# Nanobody mutations against a Bradyrhizobium DUF1963 protein

The target is a DUF1963 domain-containing protein from Bradyrhizobium.

Target sequence: MTPLMERLLERLQTGWRPKADEIDMRFPQRAMARWEFWPSRHASRPHMLIAGWPVDDDGAWPQFTEQVLWIDEDLEWALCEDGFWWL

Starting nanobody, numbered sequentially along the chain: QVQLVETGGGLVQPGGSLKLSCAASGSISSFRLMGWYRQAPGKQRELVATMYSSGSTYSEDSVKGRFTISRDNAKNTVYLQMNSLKPEDTAVYYCNALSKERPLRSYWGQGTQVTVSS

None of these binders has been made or tested; every structure and binding effect is a prediction.

## CDR1 and CDR2 beside target M25

Q: Round 1 puts L33K+T50S into the starting binder. What happens?

A: The pair is predicted to be advantageous and becomes the running best. In CDR1, L33 packs against target W86, whereas K33 lies against target Q29. In CDR2, the smaller S50 nearly lets go of target M25. Nearby, binder Y52 trades target A20 for W86, and S54 packs against target D21 as S56 loses its hold there. This repacking may explain the gain, but neither mutation can be credited alone.

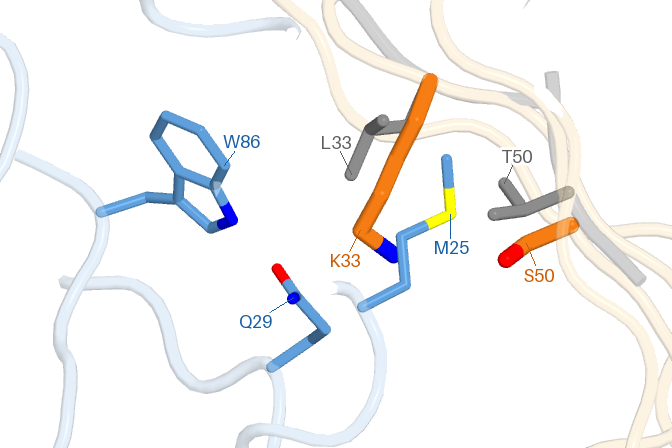
L33K+T50S near target M25, Q29 and W86, with old side chains gray, new ones orange and target residues blue. Here and below, any dashes link polar atoms that lie close in one sampled model; only those that persist from model to model count as bonds in the text.

Q: How does Y58W, in CDR2, fare in round 2?

A: It is predicted to be damaging. Tyrosine rests on target M25 and R26, while tryptophan shifts to R26, F27 and P28. Binder R32 loses its salt bridge to target E76, and Y52 loses both its packing on target D21 and its hydrogen bond to the I23 backbone. The larger ring may pull the binder out of register.

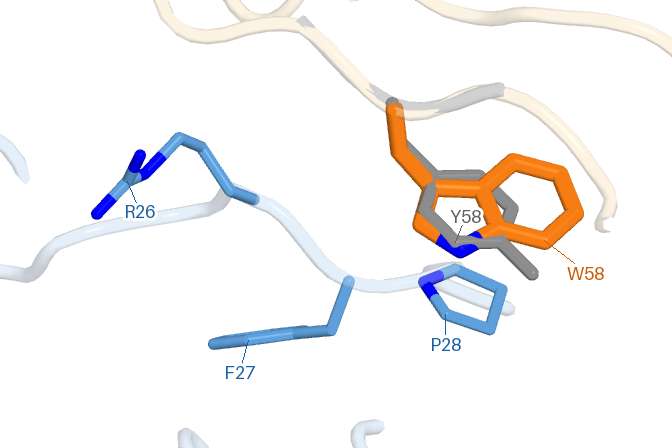
Y58W by target R26, F27 and P28, with the old binder laid onto the new pose.

## The loops around target W86 and D21

Q: Round 3 changes CDR3 with L98R+R105W. What follows?

A: The prediction is severely damaging, with no reliable binding arrangement. In the running best, L98 packs against target A31 and W86, and R105 only grazes target V55. A charge on that nonpolar patch could be costly, though the bulky tryptophan may share the blame.

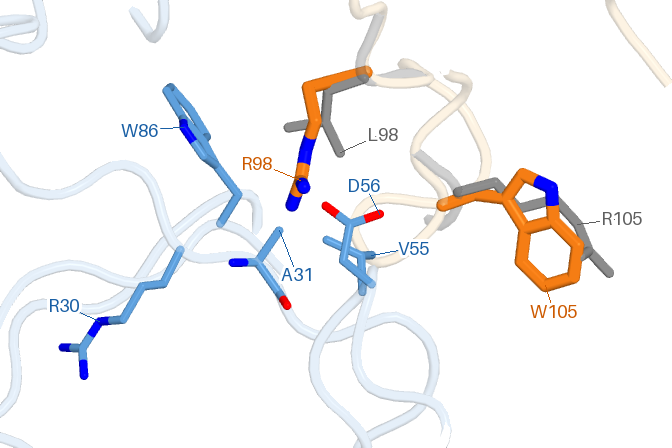
L98R+R105W laid onto the earlier pose, near target A31, V55 and W86.

Q: What about M51W+Y52R, in CDR2, in round 4?

A: This pair is predicted to be highly damaging, and the binder's placement becomes uncertain. M51 hardly reaches the target, but Y52 packs against target D21, M25 and W86 and hydrogen-bonds to the I23 backbone. Arginine may be a poor substitute for that ring, or W51 may distort the loop.

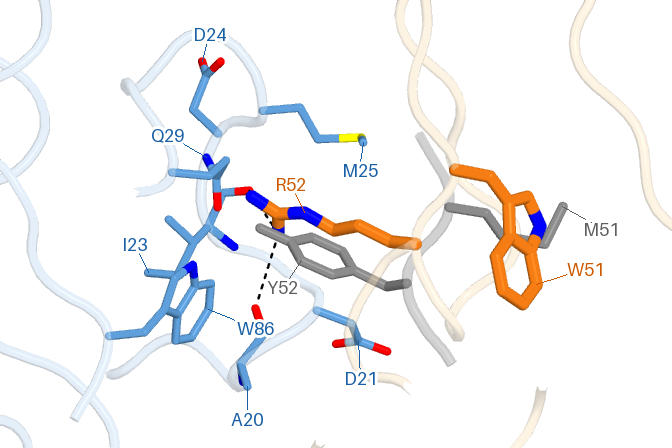
M51W+Y52R near target D21, I23, M25 and W86.

Q: Round 5 combines R32G in CDR1 with L104D in CDR3. What is the effect?

A: A strongly damaging one is predicted, without a dependable pose. Glycine removes the side chain that pairs with target E76 and leans on W86. Aspartate puts a charge where L104 packs against target W86 and L87 and makes a backbone hydrogen bond with A33. Either change could be responsible.

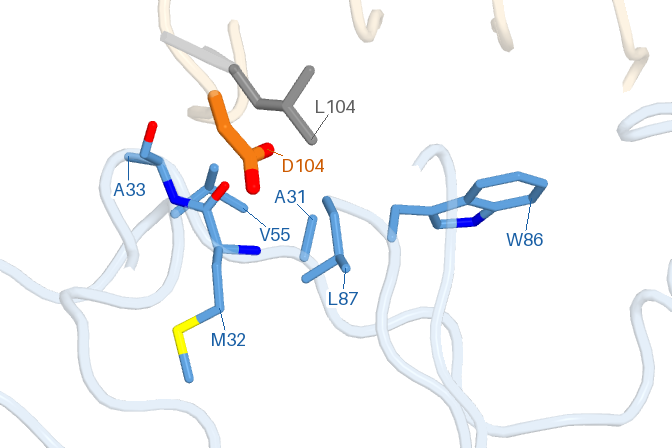
L104D laid onto the earlier pose, near target A33, W86 and L87.

Q: Where does S53G, in CDR2, lead in round 6?

A: It is predicted to be advantageous and joins L33K+T50S in the running best. Neither serine nor glycine steadily touches the target, so contacts do not explain this. Glycine's backbone freedom might help the turn between binder Y52 and S54 settle against target D21.

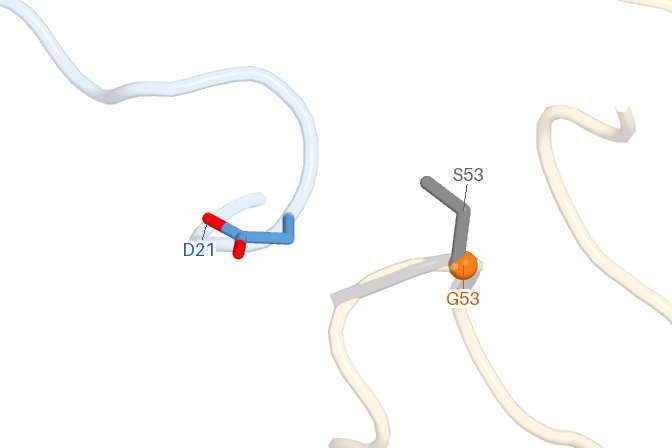
S53G near target D21.

Q: What does R32L+S106N do in round 7?

A: The combination is predicted to be very damaging. L32 still packs against target W86 but cannot form the salt bridge to E76. In CDR3, N106 keeps serine's contact with target V55 and hydrogen bond to D56, and adds packing on D56. Binder R102 moves its hydrogen bond from the target's L75 backbone to that of E76. The missing charge pair is a plausible cause, though it is not isolated.

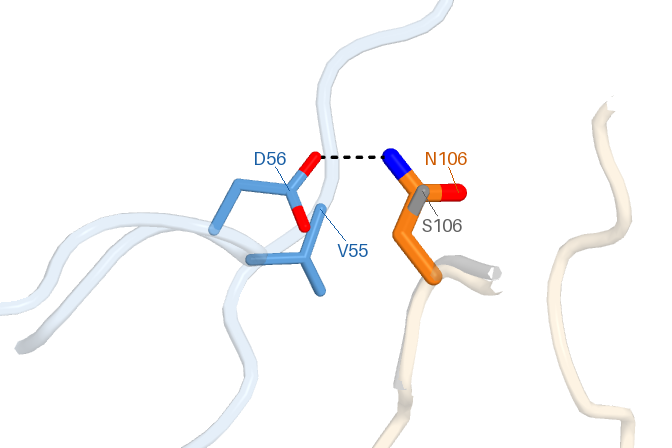
S106N beside target V55 and D56.

Q: Round 8 pairs S54L in CDR2 with L98M in CDR3. How does it turn out?

A: It is predicted to be heavily damaging. M98 keeps leucine's contacts with target A31 and W86, but L54 gives up serine's hydrogen bond and packing with target D21. Binder Y52 also loses D21 and I23, R32 loses E76, and Y58 gains target F27 and P28. A carboxylate suits a hydroxyl better than a leucine, so S54L is the likelier suspect.

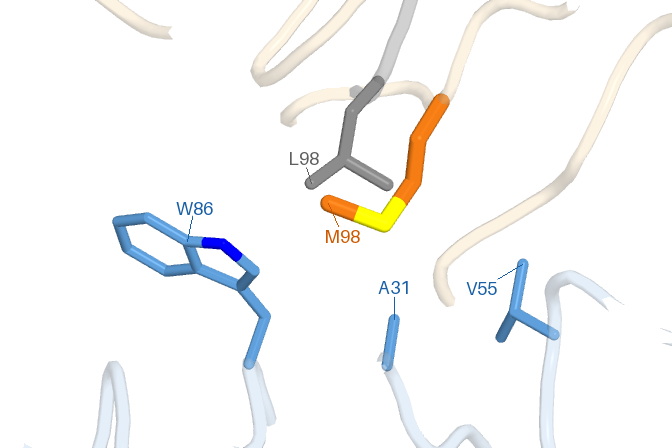
L98M near target A31, V55 and W86.

Q: And L104I+S106V, both in CDR3, in round 9?

A: The pair is predicted to be severely damaging, leaving no convincing pose. Valine lacks the hydroxyl that serine can offer target D56, and isoleucine reshapes the contact with target W86 and L87. Both branch close to the backbone, which might strain the loop.

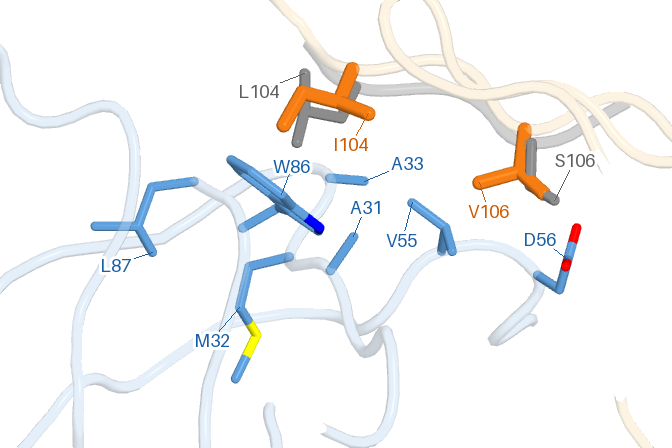
L104I+S106V laid onto the earlier pose, near target V55, D56, W86 and L87.

Q: Round 10 alters CDR2 with S56M+Y58N. What results?

A: The predicted effect is strongly damaging. S56 only brushes target D21 and M25, whereas M56 packs against D24 and M25. N58 stays on target R26 and swaps packing on M25 for a hydrogen bond to its backbone. However, binder K33 loses target Q29, and Y52 loses D21 and I23. The new contacts apparently cannot replace the old ones.

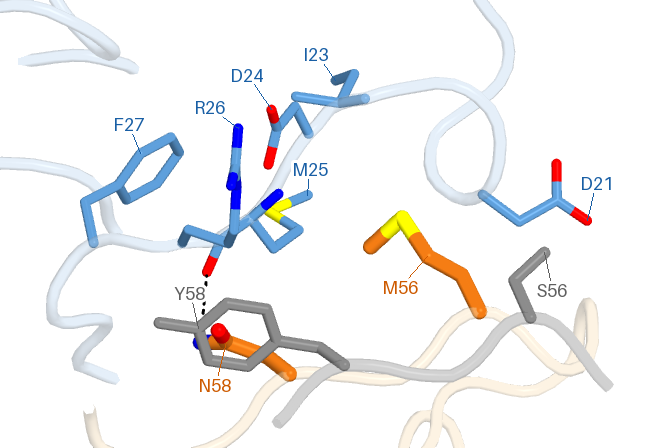
S56M+Y58N near target D24, M25 and R26.

## CDR3 and the target's strands

Q: What comes of S106F in round 11?

A: It is predicted to be highly damaging. The ring packs against target A31 and V55, and binder P103 gains target A33, but serine's hydrogen bond to D56 disappears. Binder W108 also loses its bond to D56, and L98 loses A31. The ring probably crowds its neighbours while depriving the aspartate of partners.

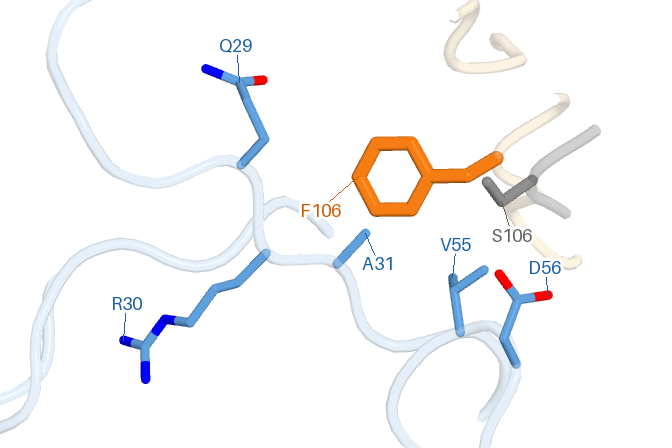
S106F near target A31, V55 and D56.

Q: How does L104I do alone, in round 12?

A: It is predicted to be damaging, though less so than with S106V. Isoleucine keeps target W86 and L87 and adds A31 and V55, but loses the backbone hydrogen bond with target A33. Its branching may hold the loop away from that strand. The comparison with round 9 suggests that S106V carries its own cost.

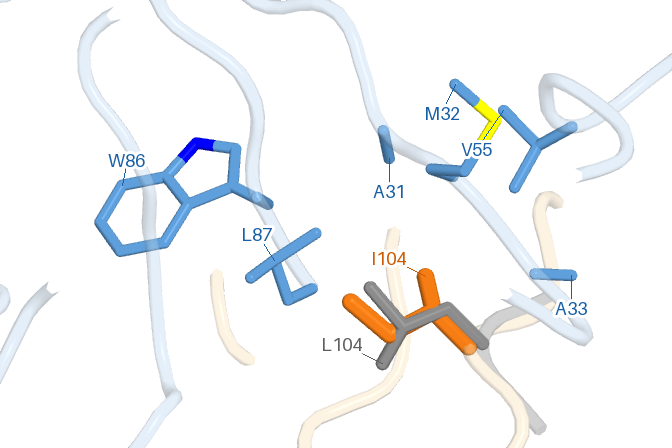
L104I among target A31, A33, V55, W86 and L87.

Q: Round 13 puts L104S in the same place. What then?

A: This is predicted to be very damaging, and no trustworthy pose emerges. Serine is small and polar, so it probably cannot cover target W86 and L87 as leucine does. With round 12, this suggests that both nonpolar bulk and shape matter.

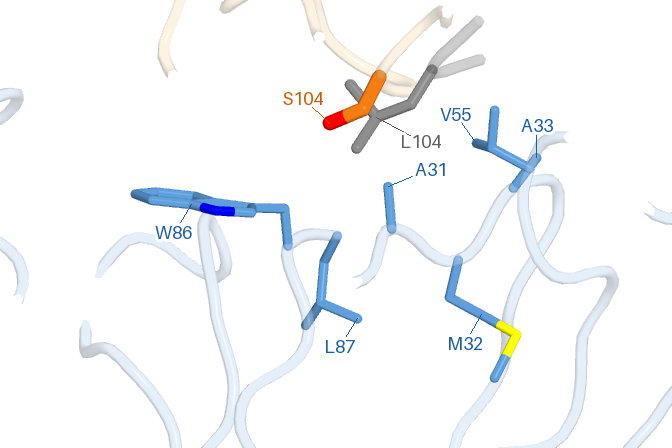
L104S near target A33, W86 and L87.

Q: What is the outcome of R32Y+L98N in round 14?

A: It is predicted to be severely damaging, with the binder's position unresolved. Tyrosine cannot form arginine's salt bridge to target E76, and asparagine brings a polar amide to leucine's patch on target A31 and W86. Both original residues touch W86, and their contributions cannot be separated here.

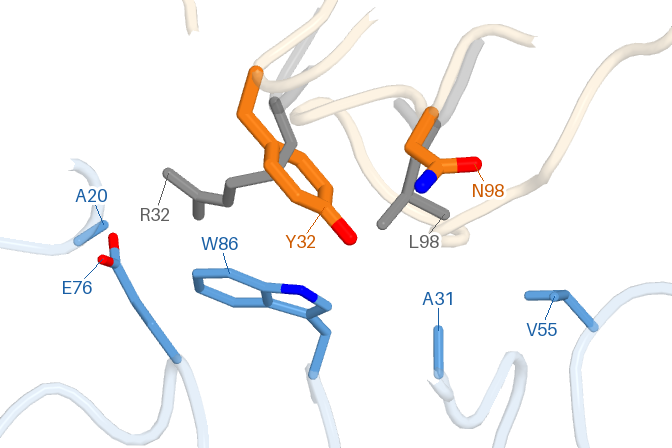
R32Y+L98N laid onto the earlier pose, near target A31, E76 and W86.

Q: Round 15 joins K33F in CDR1 with R102P in CDR3. What changes?

A: The pair is predicted to be tolerated, about level with the running best, and is not kept. F33 packs against target Q29 as lysine does. P102 loses arginine's hydrogen bond to the target's L75 backbone and makes no steady contact. That bond may be dispensable, or phenylalanine may offset its loss.

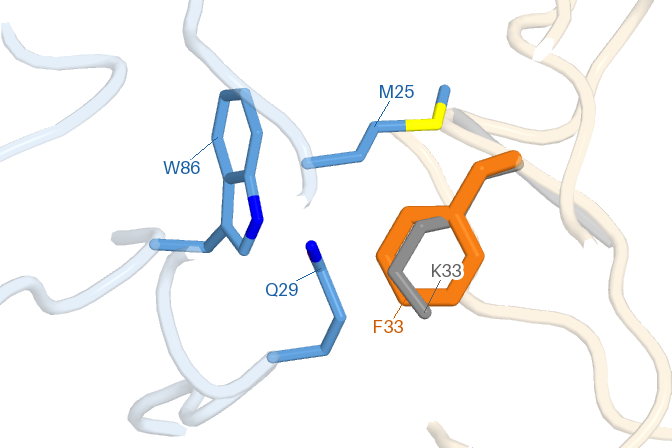
K33F near target M25, Q29 and W86.

Q: How about R102D+L104I in round 16?

A: Together they are predicted to be strongly damaging, with no settled pose. Since L104I alone costs less, R102D seems to add harm. Arginine bonds to the target's L75 backbone, and an aspartate there might be repelled by neighbouring target E76, a problem proline would avoid.

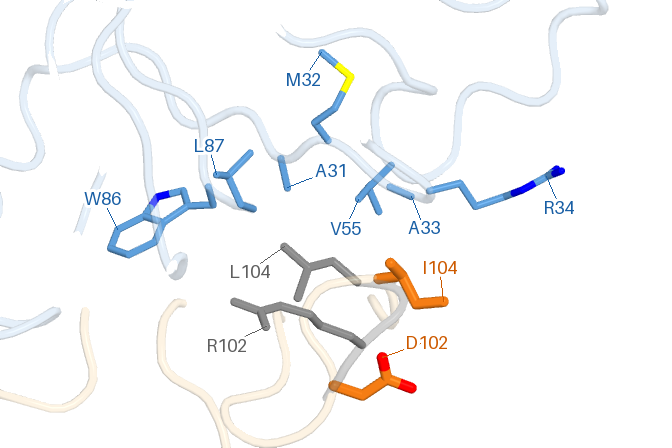
R102D+L104I near target A33, R34, W86 and L87.

Q: Round 17 brings Y52F+L104R. What does that give?

A: The pair is predicted to be heavily damaging. F52 keeps only target M25, losing D21, W86 and the I23 hydrogen bond. R104 packs against target M32 and L87 and bonds to the E76 and L87 backbones, and both it and binder R102 form salt bridges with E76. Yet position 104 loses W86 and the A33 backbone bond. The new polar contacts seem not to repay the losses at both sites.

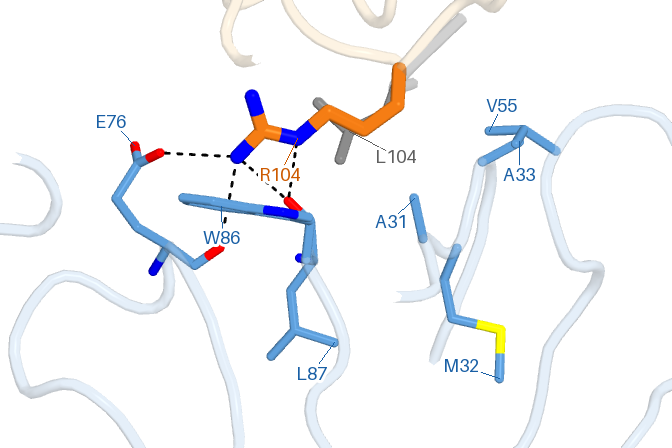
L104R near target M32, E76, W86 and L87.

## The patch around target M25

Q: What does Y58M do in round 18?

A: It is predicted to be very damaging. Methionine still packs against target M25 and R26, and binder P103 gains target A33, but K33 loses target Q29 and Y52 loses its bond to I23. That bond vanishes in every design that replaces Y58, suggesting this tyrosine helps position CDR2.

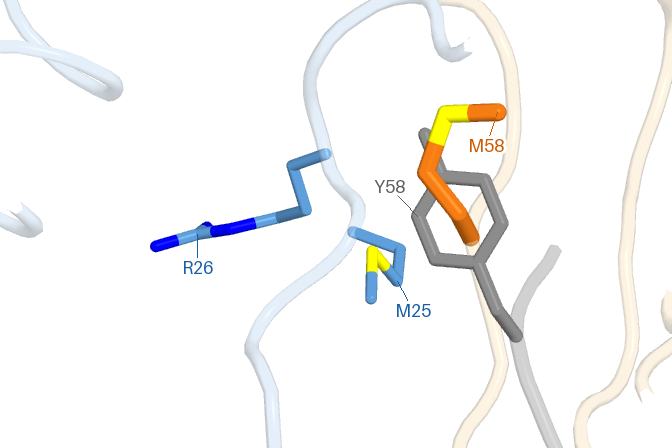
Y58M beside target M25 and R26.

Q: How does K33I, in CDR1, fare in round 19?

A: It is predicted to be advantageous and becomes the running best. Isoleucine keeps lysine's contact with target Q29 and adds packing against M25. A compact nonpolar side chain plausibly suits that methionine better than a charged one.

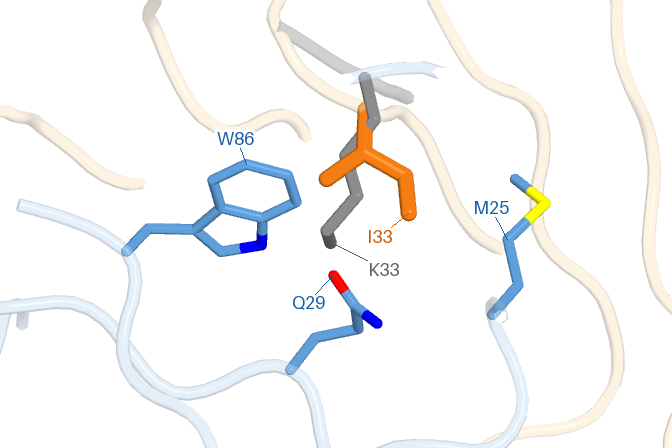
K33I near target M25, Q29 and W86.

## What this target wants

The best design overall carries L33I+T50S+S53G and is predicted to be far better than the starting binder.

Final sequence: QVQLVETGGGLVQPGGSLKLSCAASGSISSFRIMGWYRQAPGKQRELVASMYGSGSTYSEDSVKGRFTISRDNAKNTVYLQMNSLKPEDTAVYYCNALSKERPLRSYWGQGTQVTVSS

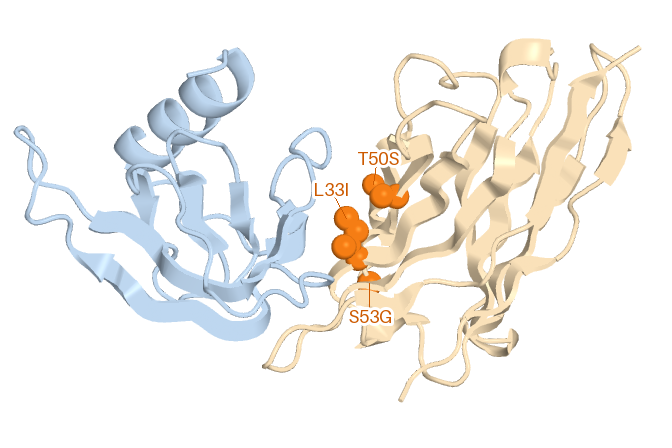
The final complex, with the target pale blue, the binder pale orange and side chains that differ from the start as orange spheres.

The predictions favor a binder that surrounds target W86 with R32, Y52, L98 and L104. Leucine suits position 104 best of the residues tried, and R32 also supplies a positive charge for target E76. The evidence for keeping R32, Y52, S54 and L98 comes only from paired mutations.

Around target M25, they favor isoleucine at binder position 33 and tyrosines at 52 and 58, with glycine at 53 and serine, introduced only as part of a pair, at 50. Target D21 and D56 appear to prefer small hydrogen-bonding partners, binder S54 and S106, with framework W108 also bonding to D56.

The predictions disfavor charged or polar residues at binder positions 98 and 104, bulky or nonpolar ones at 54 and 106, and a negative charge at 102. They also disfavor extra contacts that come at the expense of the hydrogen bonds to the target's I23 backbone and D56, or the salt bridge to E76.